Client: The target is 2-amino-4-hydroxy-6-hydroxymethyldihydropteridine pyrophosphokinase from the Bacteroidota/Chlorobiota group.

Target sequence: MMQTVLLGLGTNVGDRIAFLAAAVRGIADMPGTVVDDVSSVYETEPVGDVPQPPYLNLCLSAQTSLEVESFHRHIKELERAIGRNDSVRWGPREIDIDILLFGQTVRNDERLHIPHREMVNRNFVLRPLAEIAPNAVHPLLRKSVTELNAASADRHAADVHEVHTHHLMSLINDSIAHPTV

Starting minibinder: SEEERERQGERLLRRFIKRKFKKFLENPSEKGRKNLREIAEFFRKEYKTPEARRFADKILEKLKKYE

Structure prediction before any mutation:
């Protein structure tokens, strides 16, 4: 019993494209899970009064037979695996992986909010999501992603970055063997 | 498995190229043409089956009409 899962991925520290590629491949390796589509990479305007590096964001669609709690657990394990560093310093979150929609599931638990609470307020979610899933319907609002994107009041820029997109596609398609010697 | 990952990668990139090509046809631009050519050429280099090569060649041929 497969359900469609829509995910948001974001990063603004370190080797951002490598972190995104690792996340995509890690999701594809999850049990009972097949990645269906990956959006372009979007560079997004930082939010707030404090200067920050720009984010790279993308959305991904997958089919999974995992229950939502198990899927969420695997996602959190993947985030930690990618964000791990070699120092004693507790690592920054090099990657954020958010569940946007999980079929028609509605959850408002302390740790798990589906549909994602902020997806309708963020261009860095709506723009890449409209690229790959324009006809997906928000189960509470009963509006398509296309309609939500058109109605967005978010003022922050979120634009396709073609060079980063090509780099991502190259990385997720490589069978990388580390050189010996 | 590595074979399964390779099939999945091909499927993803094929789907991505199809989507970007459809969008390109709706609103052609020189930048869009160049970007799509680059990724289609990458796909052609990476995947050697006759089916993959026919797909890439078809995309590349159609893009030439906009040069």
């Amino acid at each position: 019993m497969m359900q469609t899962v829509l995910l948001g991925l974001g990063t603004n520290v370190g080797d951002r494209i490598a972190f995104l590629a690792a996340a995509v491949r890690g999701i594809a390796d999850m049990p009972g899970t097949v990645v269906d589509d990956v959006s372009s990479v979007y560079e997004t305007e930082p939010v707030g009064d404090v200067p920050q590096p720009p984010y790279l964001n993308l959305c991904l669609s997958a089919q999974t037979s995992l229950e939502v709690e198990s899927f969420h657990r695997h996602i959190k394990e993947l985030e930690r695996a990618i964000g791990r560093n070699d120092s004693v310093r507790w690592g920054p979150r090099e990657i954020d992986i958010d569940i946007l929609l999980f079929g028609q599931t509605v959850r408002n638990d302390e740790r798990l909010h589906i549909p994602h609470r902020e997806m309708v307020n963020r261009n860095f979610v709506l723009r890449p999501l409209a690229e790959i899933a324009p006809n997906a319907v928000h189960p509470l609002l009963r509006k398509s992603v296309t309609e939500l994107n058109a109605a967005s009041a978010d003022r922050h820029a979120a634009d396709v970055h073609e060079v980063h997109t090509h780099h991502l596609m190259s990385l997720i398609n490589d069978s990388i063997a580390h050189p010996t010697v | 498995s590595e074979e399964e990952r390779e099939r999945q990668g091909e499927r993803l990139l094929r789907r991505f190229i199809k989507r970007k090509f459809k969008k390109f046809l709706e609103n052609p631009s020189e930048k869009g043409r160049k970007n799509l050519r680059e990724i289609a050429e990458f796909f052609r280099k990476e995947y050697k089956t006759p089916e993959a090569r026919r797909f890439a060649d078809k995309i590349l041929e159609k893009l030439k009409k906009y040069e």

Consultant: The structures and binding effects discussed here may be plausible, but all are computed and none is measured.

Client: What happens in the first round, with Leu13Gln in the binder?

Consultant: Leu13, in helix 1, rests against target Met169 and Asn173. The substitution is predicted to impair binding severely. No reliable bound arrangement emerges, perhaps because a polar amide is a poor partner for methionine. The starting sequence remains the working design.

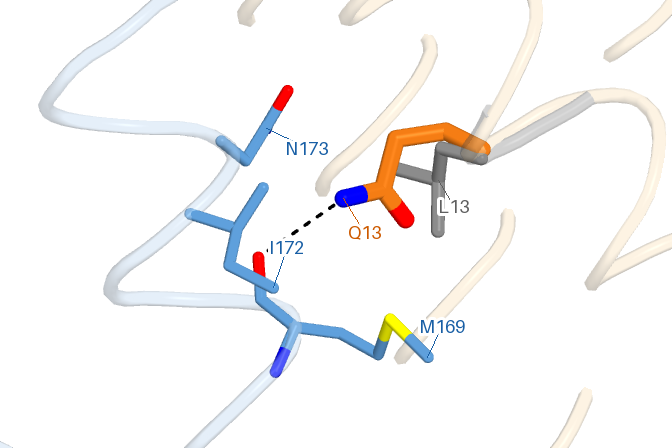
Leu13Gln is shown near Met169, Ile172 and Asn173, with the old side chain gray, the new one orange and target residues blue. Here and below, any dashes link polar atoms that lie close in one sampled model; the description keeps to bonds found in a majority of the models.

Client: What about Glu6Arg?

Consultant: Glu6, also in helix 1, has no stable contact with the target. The variant is expected to be a stronger binder and becomes the working design. Arginine finds no lasting partner either, so contacts do not explain the gain.

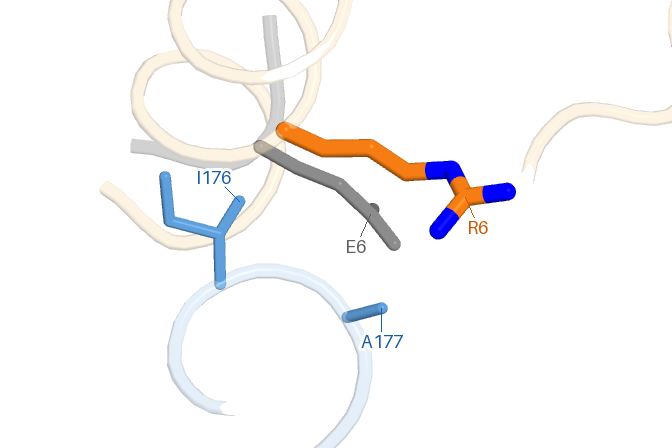
Glu6Arg appears with target Ile176 and Ala177.

Client: And Arg19Leu, further along that helix?

Consultant: Arg19 forms salt bridges with target Asp37 and Glu131, hydrogen-bonds to the backbone of Val38 and Glu131, and lies against Glu131 and Ile132. Leucine is expected to reduce affinity sharply and is dropped. The variant has no convincing docked position, probably because a hydrocarbon cannot replace that polar network.

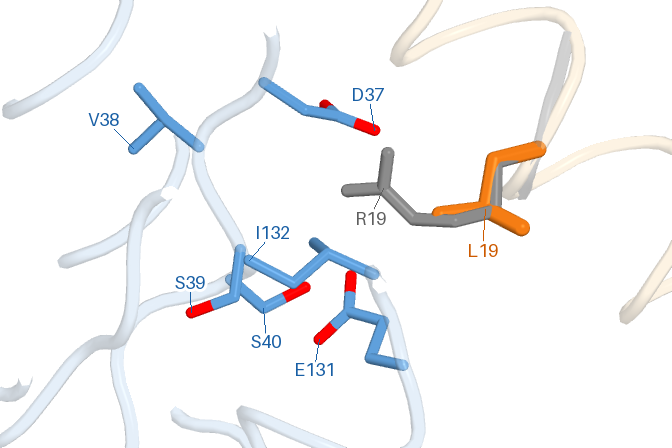
Arg19Leu is overlaid on the earlier design's pose, near target Asp37, Val38, Glu131 and Ile132.

Client: How does Ile39Phe fare?

Consultant: Ile39, in helix 2, leans on target His166. This substitution is predicted to be beneficial and is kept. Phenylalanine reaches target Thr165 and Met169 as well as His166, suggesting that the larger ring covers this helical surface better. Binder Glu46 also loses its close approach to the like-charged target Asp174.

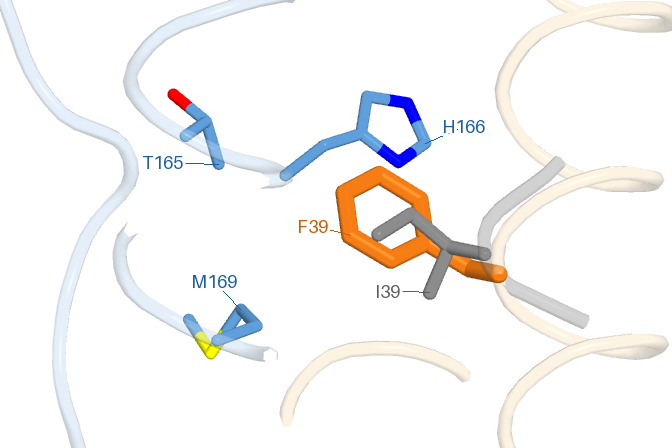
Ile39Phe is drawn with target Thr165, His166 and Met169.

Client: What does Leu13Phe do?

Consultant: Leu13 still touches target Met169 and Asn173. The variant is expected to be a weaker binder, so leucine stays. The ring keeps those partners, but binder Phe42 loses target Asn173, and binder Glu46 again nears target Asp174. Extra bulk may disturb the surrounding fit.

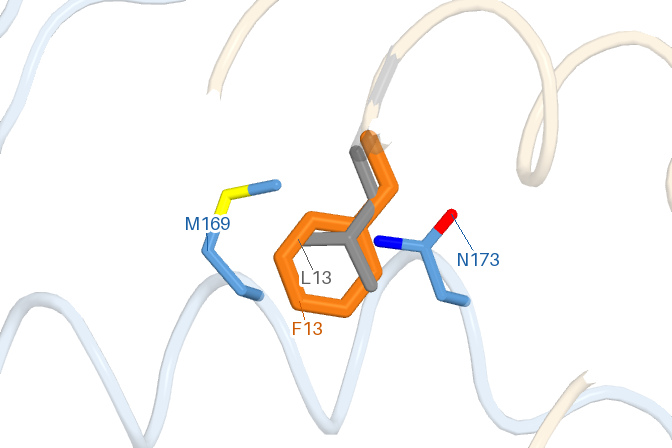
Leu13Phe appears beside target Met169 and Asn173.

Client: And next door, Leu12Phe?

Consultant: Leu12 lies along the target strand from Val35 through Val38. Phenylalanine is predicted to be strongly deleterious and is set aside. It keeps target Val38 and reaches Ile172 but gives up Val35, Asp36 and Asp37, so it may be too large to sit along the strand.

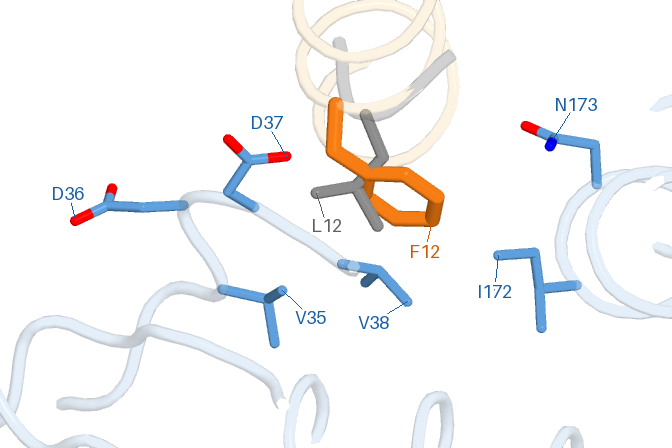
Leu12Phe is shown with target Val35 through Val38 and Ile172.

Client: What comes of the charge reversal Arg15Glu?

Consultant: Arg15, in helix 1, presses against target Asp37 and forms a salt bridge with it. The reversal is predicted to impair binding, and arginine stays. Glutamate holds no steady contact, plausibly because the aspartate now repels it.

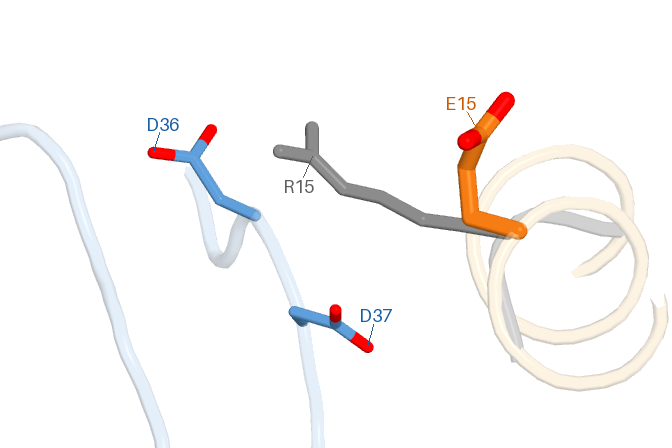
Arg15Glu is pictured with target Asp36 and Asp37.

Client: How about Phe16Asn?

Consultant: Phe16, in helix 1, meets target Ser40, Thr165 and Met169. The substitution is predicted to be neutral and is not adopted. Asparagine still touches Met169 and hydrogen-bonds to Ser40, which may offset losing the ring. Nearby contacts shift too: binder Phe42 gains target His166 and Met169, binder Phe39 loses Met169, and binder Leu13 and Phe42 lose target Asn173.

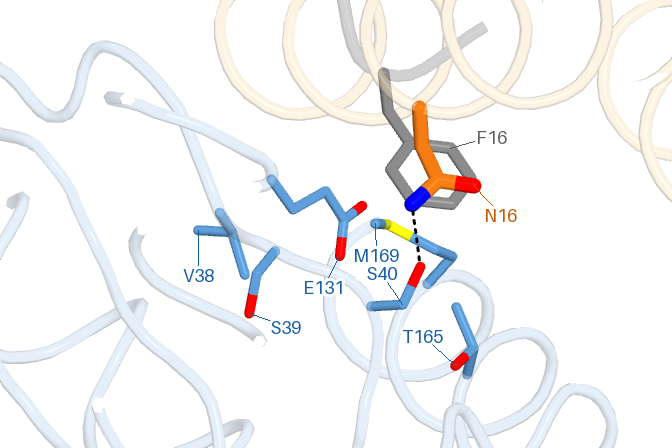
Phe16Asn appears among target residues including Ser40, Thr165 and Met169.

Client: What does the round with Lys20Arg show?

Consultant: Lys20, in helix 1, hydrogen-bonds to target Ser40. Arginine is expected to enhance affinity and joins the working design. It keeps that bond and adds a salt bridge to target Glu162, probably because its broad guanidinium group can serve both partners.

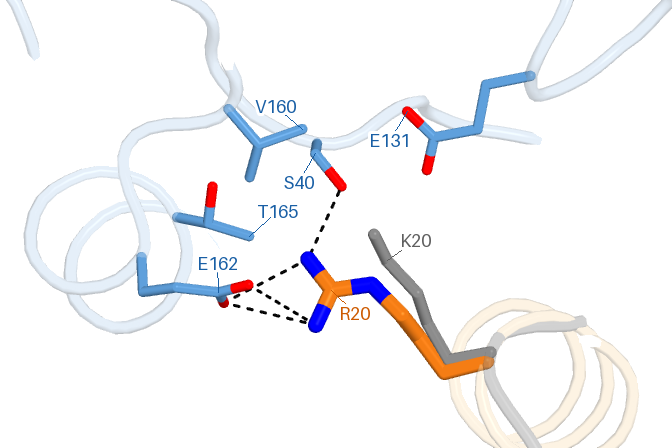
Lys20Arg is drawn with target residues including Ser40 and Glu162.

Client: And Arg11Asp?

Consultant: Arg11, in helix 1, hydrogen-bonds to the backbone of target Val35. Aspartate is predicted to be deleterious and is discarded. It has no stable partner, likely because it is short and cannot donate that bond. Packing by binder Leu12 and Arg15 along the strand also shifts.

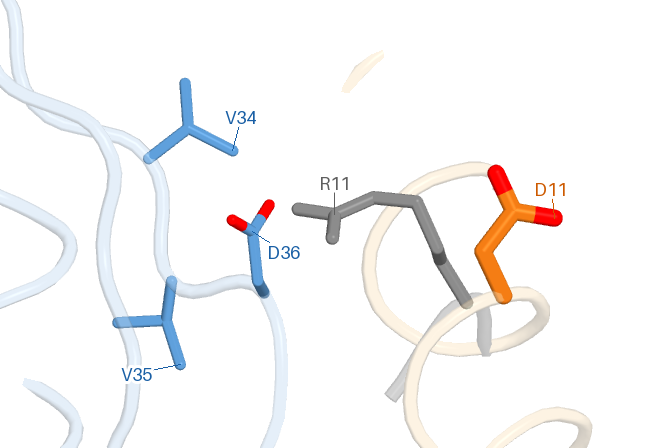
Arg11Asp is shown beside target Val34, Val35 and Asp36.

Client: In helix 2, what about Glu46Asp?

Consultant: Glu46 now rests on target Ser175. Shortening it is expected to reduce affinity, so glutamate remains. Aspartate hydrogen-bonds to target Asn173 but sits near Asp174. That repulsion may outweigh both the bond and the new contacts made by binder Arg5, Arg6 and Arg11.

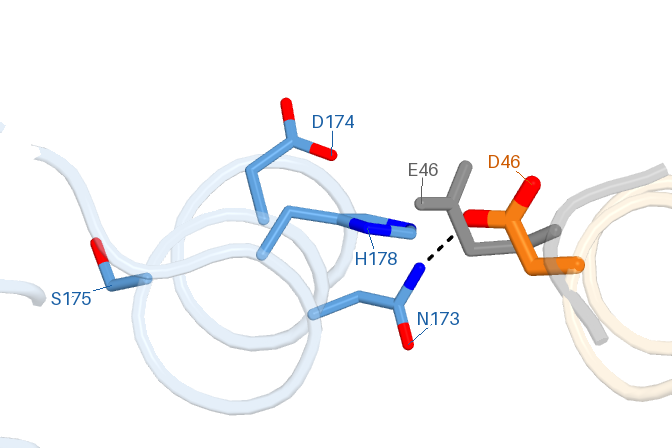
Glu46Asp appears with target Asn173, Asp174 and Ser175.

Client: What is the effect of Glu10Gln?

Consultant: Glu10, in helix 1, only grazes target Asn173. Affinity is expected to stay about the same, and the working design is unchanged. A backbone hydrogen bond forms with Asn173 but apparently adds little.

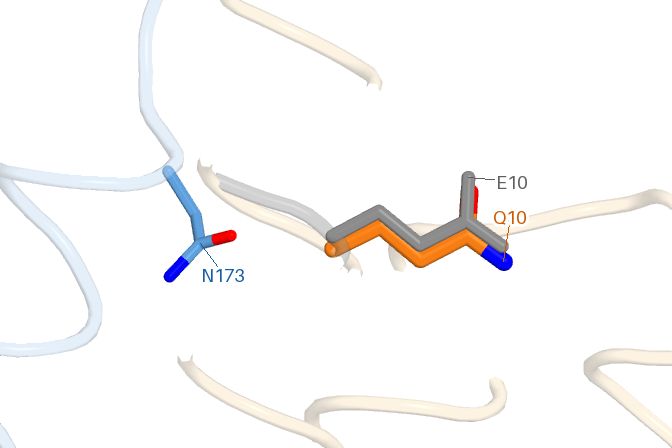
Glu10Gln is pictured beside target Asn173.

Client: And Glu38Lys?

Consultant: Glu38, in helix 2, lies against target His166 and hydrogen-bonds to it. This reversal is predicted to be neutral and is not kept. Lysine merely brushes the histidine, suggesting that the original contact contributes little.

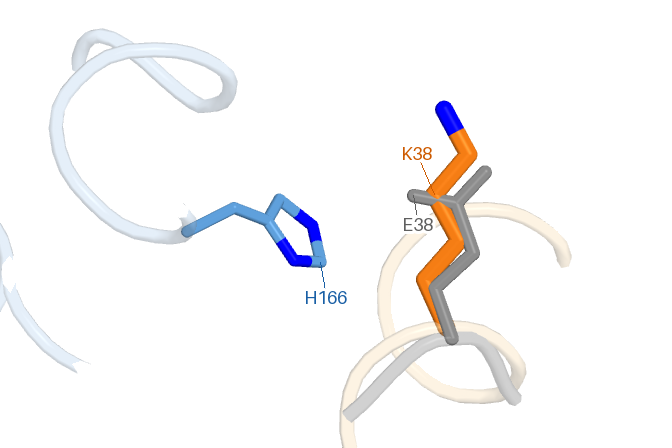
Glu38Lys is drawn next to target His166.

Client: How does Phe39Asn turn out?

Consultant: Phe39 covers target Thr165, His166 and Met169. The variant is expected to be a much weaker binder, so the ring stays. Asparagine scarcely reaches His166, although binder Phe42 now touches that residue. Together with the isoleucine comparison, this suggests that position 39 needs a broad nonpolar surface.

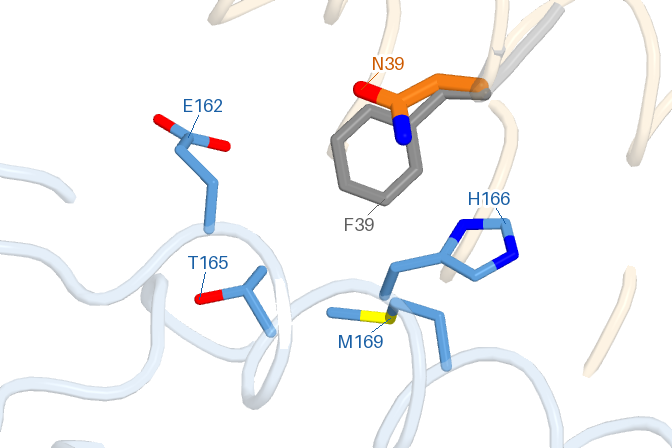
Phe39Asn is shown with target Thr165, His166 and Met169.

Client: What about Phe16Val?

Consultant: Phe16 still contacts target Ser40, Thr165 and Met169. Valine is predicted to impair binding greatly and is rejected. It retains only Met169, and binder Leu12 loses target Asp36. Since asparagine is tolerated, size alone seems an unlikely cause. Valine may fail because it neither reaches Ser40 like the ring nor hydrogen-bonds to it like the amide.

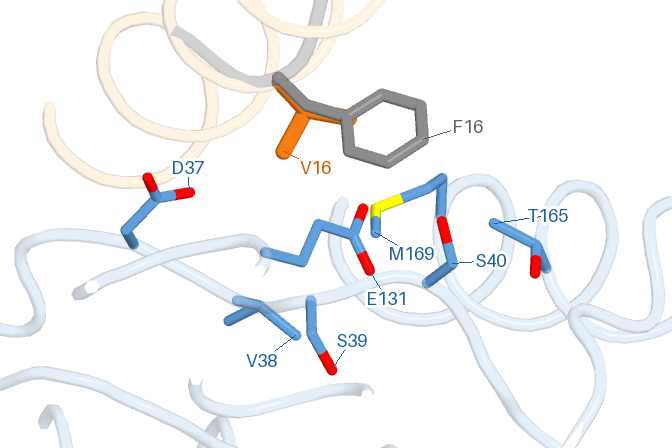
Phe16Val appears among target residues including Ser40, Thr165 and Met169.

Client: What does Asn35Arg bring?

Consultant: Asn35, in helix 2, sits against target Glu162. The substitution is predicted to be deleterious, so asparagine is retained. Arginine touches Glu162 without forming a salt bridge, while binder Arg20 loses its hydrogen bond to target Ser40. The arginines may compete for the same space.

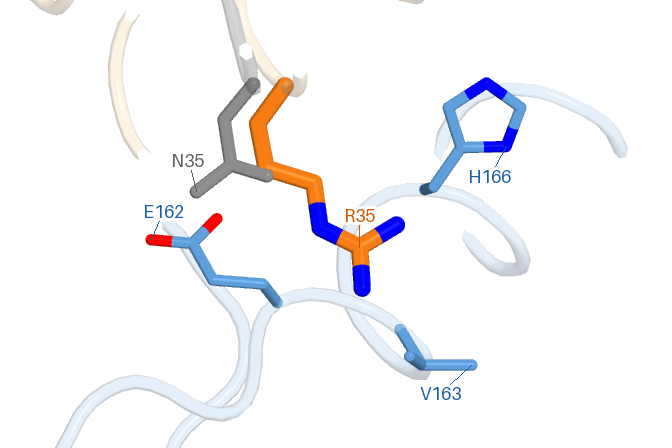
Asn35Arg is drawn with target Glu162, Val163 and His166.

Client: And Leu12Ile?

Consultant: Leu12 at this stage touches target Val35, Asp36 and Asp37. Isoleucine is predicted to improve binding and is carried forward. It nestles against target Val35 and Val38. Binder Gln8 gains a hydrogen bond to the backbone of target Ala28, and binder Arg11 trades its Val35 bond for a salt bridge with target Asp36. Binder Arg15 shifts its packing from Asp37 to Asp36, and binder Arg19 stops leaning on target Glu131. Different branching, without phenylalanine's bulk, may seat helix 1 better.

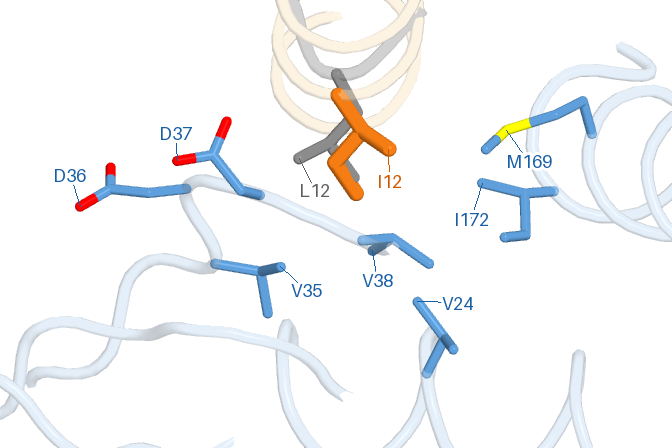
Leu12Ile is shown with target residues including Val35 through Val38.

Client: Which design is best overall?

Consultant: It is Glu6Arg + Leu12Ile + Lys20Arg + Ile39Phe, which has a confidently modelled interface and is expected to be a much stronger binder than the starting design.

Its sequence: SEEERRRQGERILRRFIKRRFKKFLENPSEKGRKNLREFAEFFRKEYKTPEARRFADKILEKLKKYE

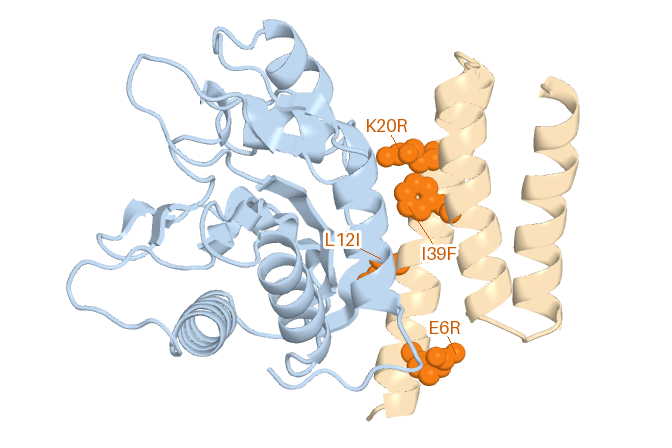
The whole complex shows the target in pale blue and the binder in pale orange, with substituted side chains as orange spheres.

Client: So what does this target want from a binder?

Consultant: The predictions favor well-fitted nonpolar side chains flanked by positive charges. On the binder, that means isoleucine at 12 against the target's strand valines, leucine at 13 against target Met169, and phenylalanine at 39 across target Thr165, His166 and Met169. Position 16 accepts phenylalanine or asparagine, both of which engage target Ser40. Arginines at 11, 15, 19 and 20 suit the acidic target residues Asp36, Asp37, Glu131 and Glu162. Arginine is also favored at 6, for no evident reason, while 10 and 38 tolerate the substitutions tried.

The predictions argue against phenylalanine at 12 or 13, polar amides at 13 or 39, valine at 16 and leucine at 19. They also disfavor acids at 11 or 15, aspartate at 46 and arginine at 35, so even positive charge near an acidic partner appears to help only where it fits.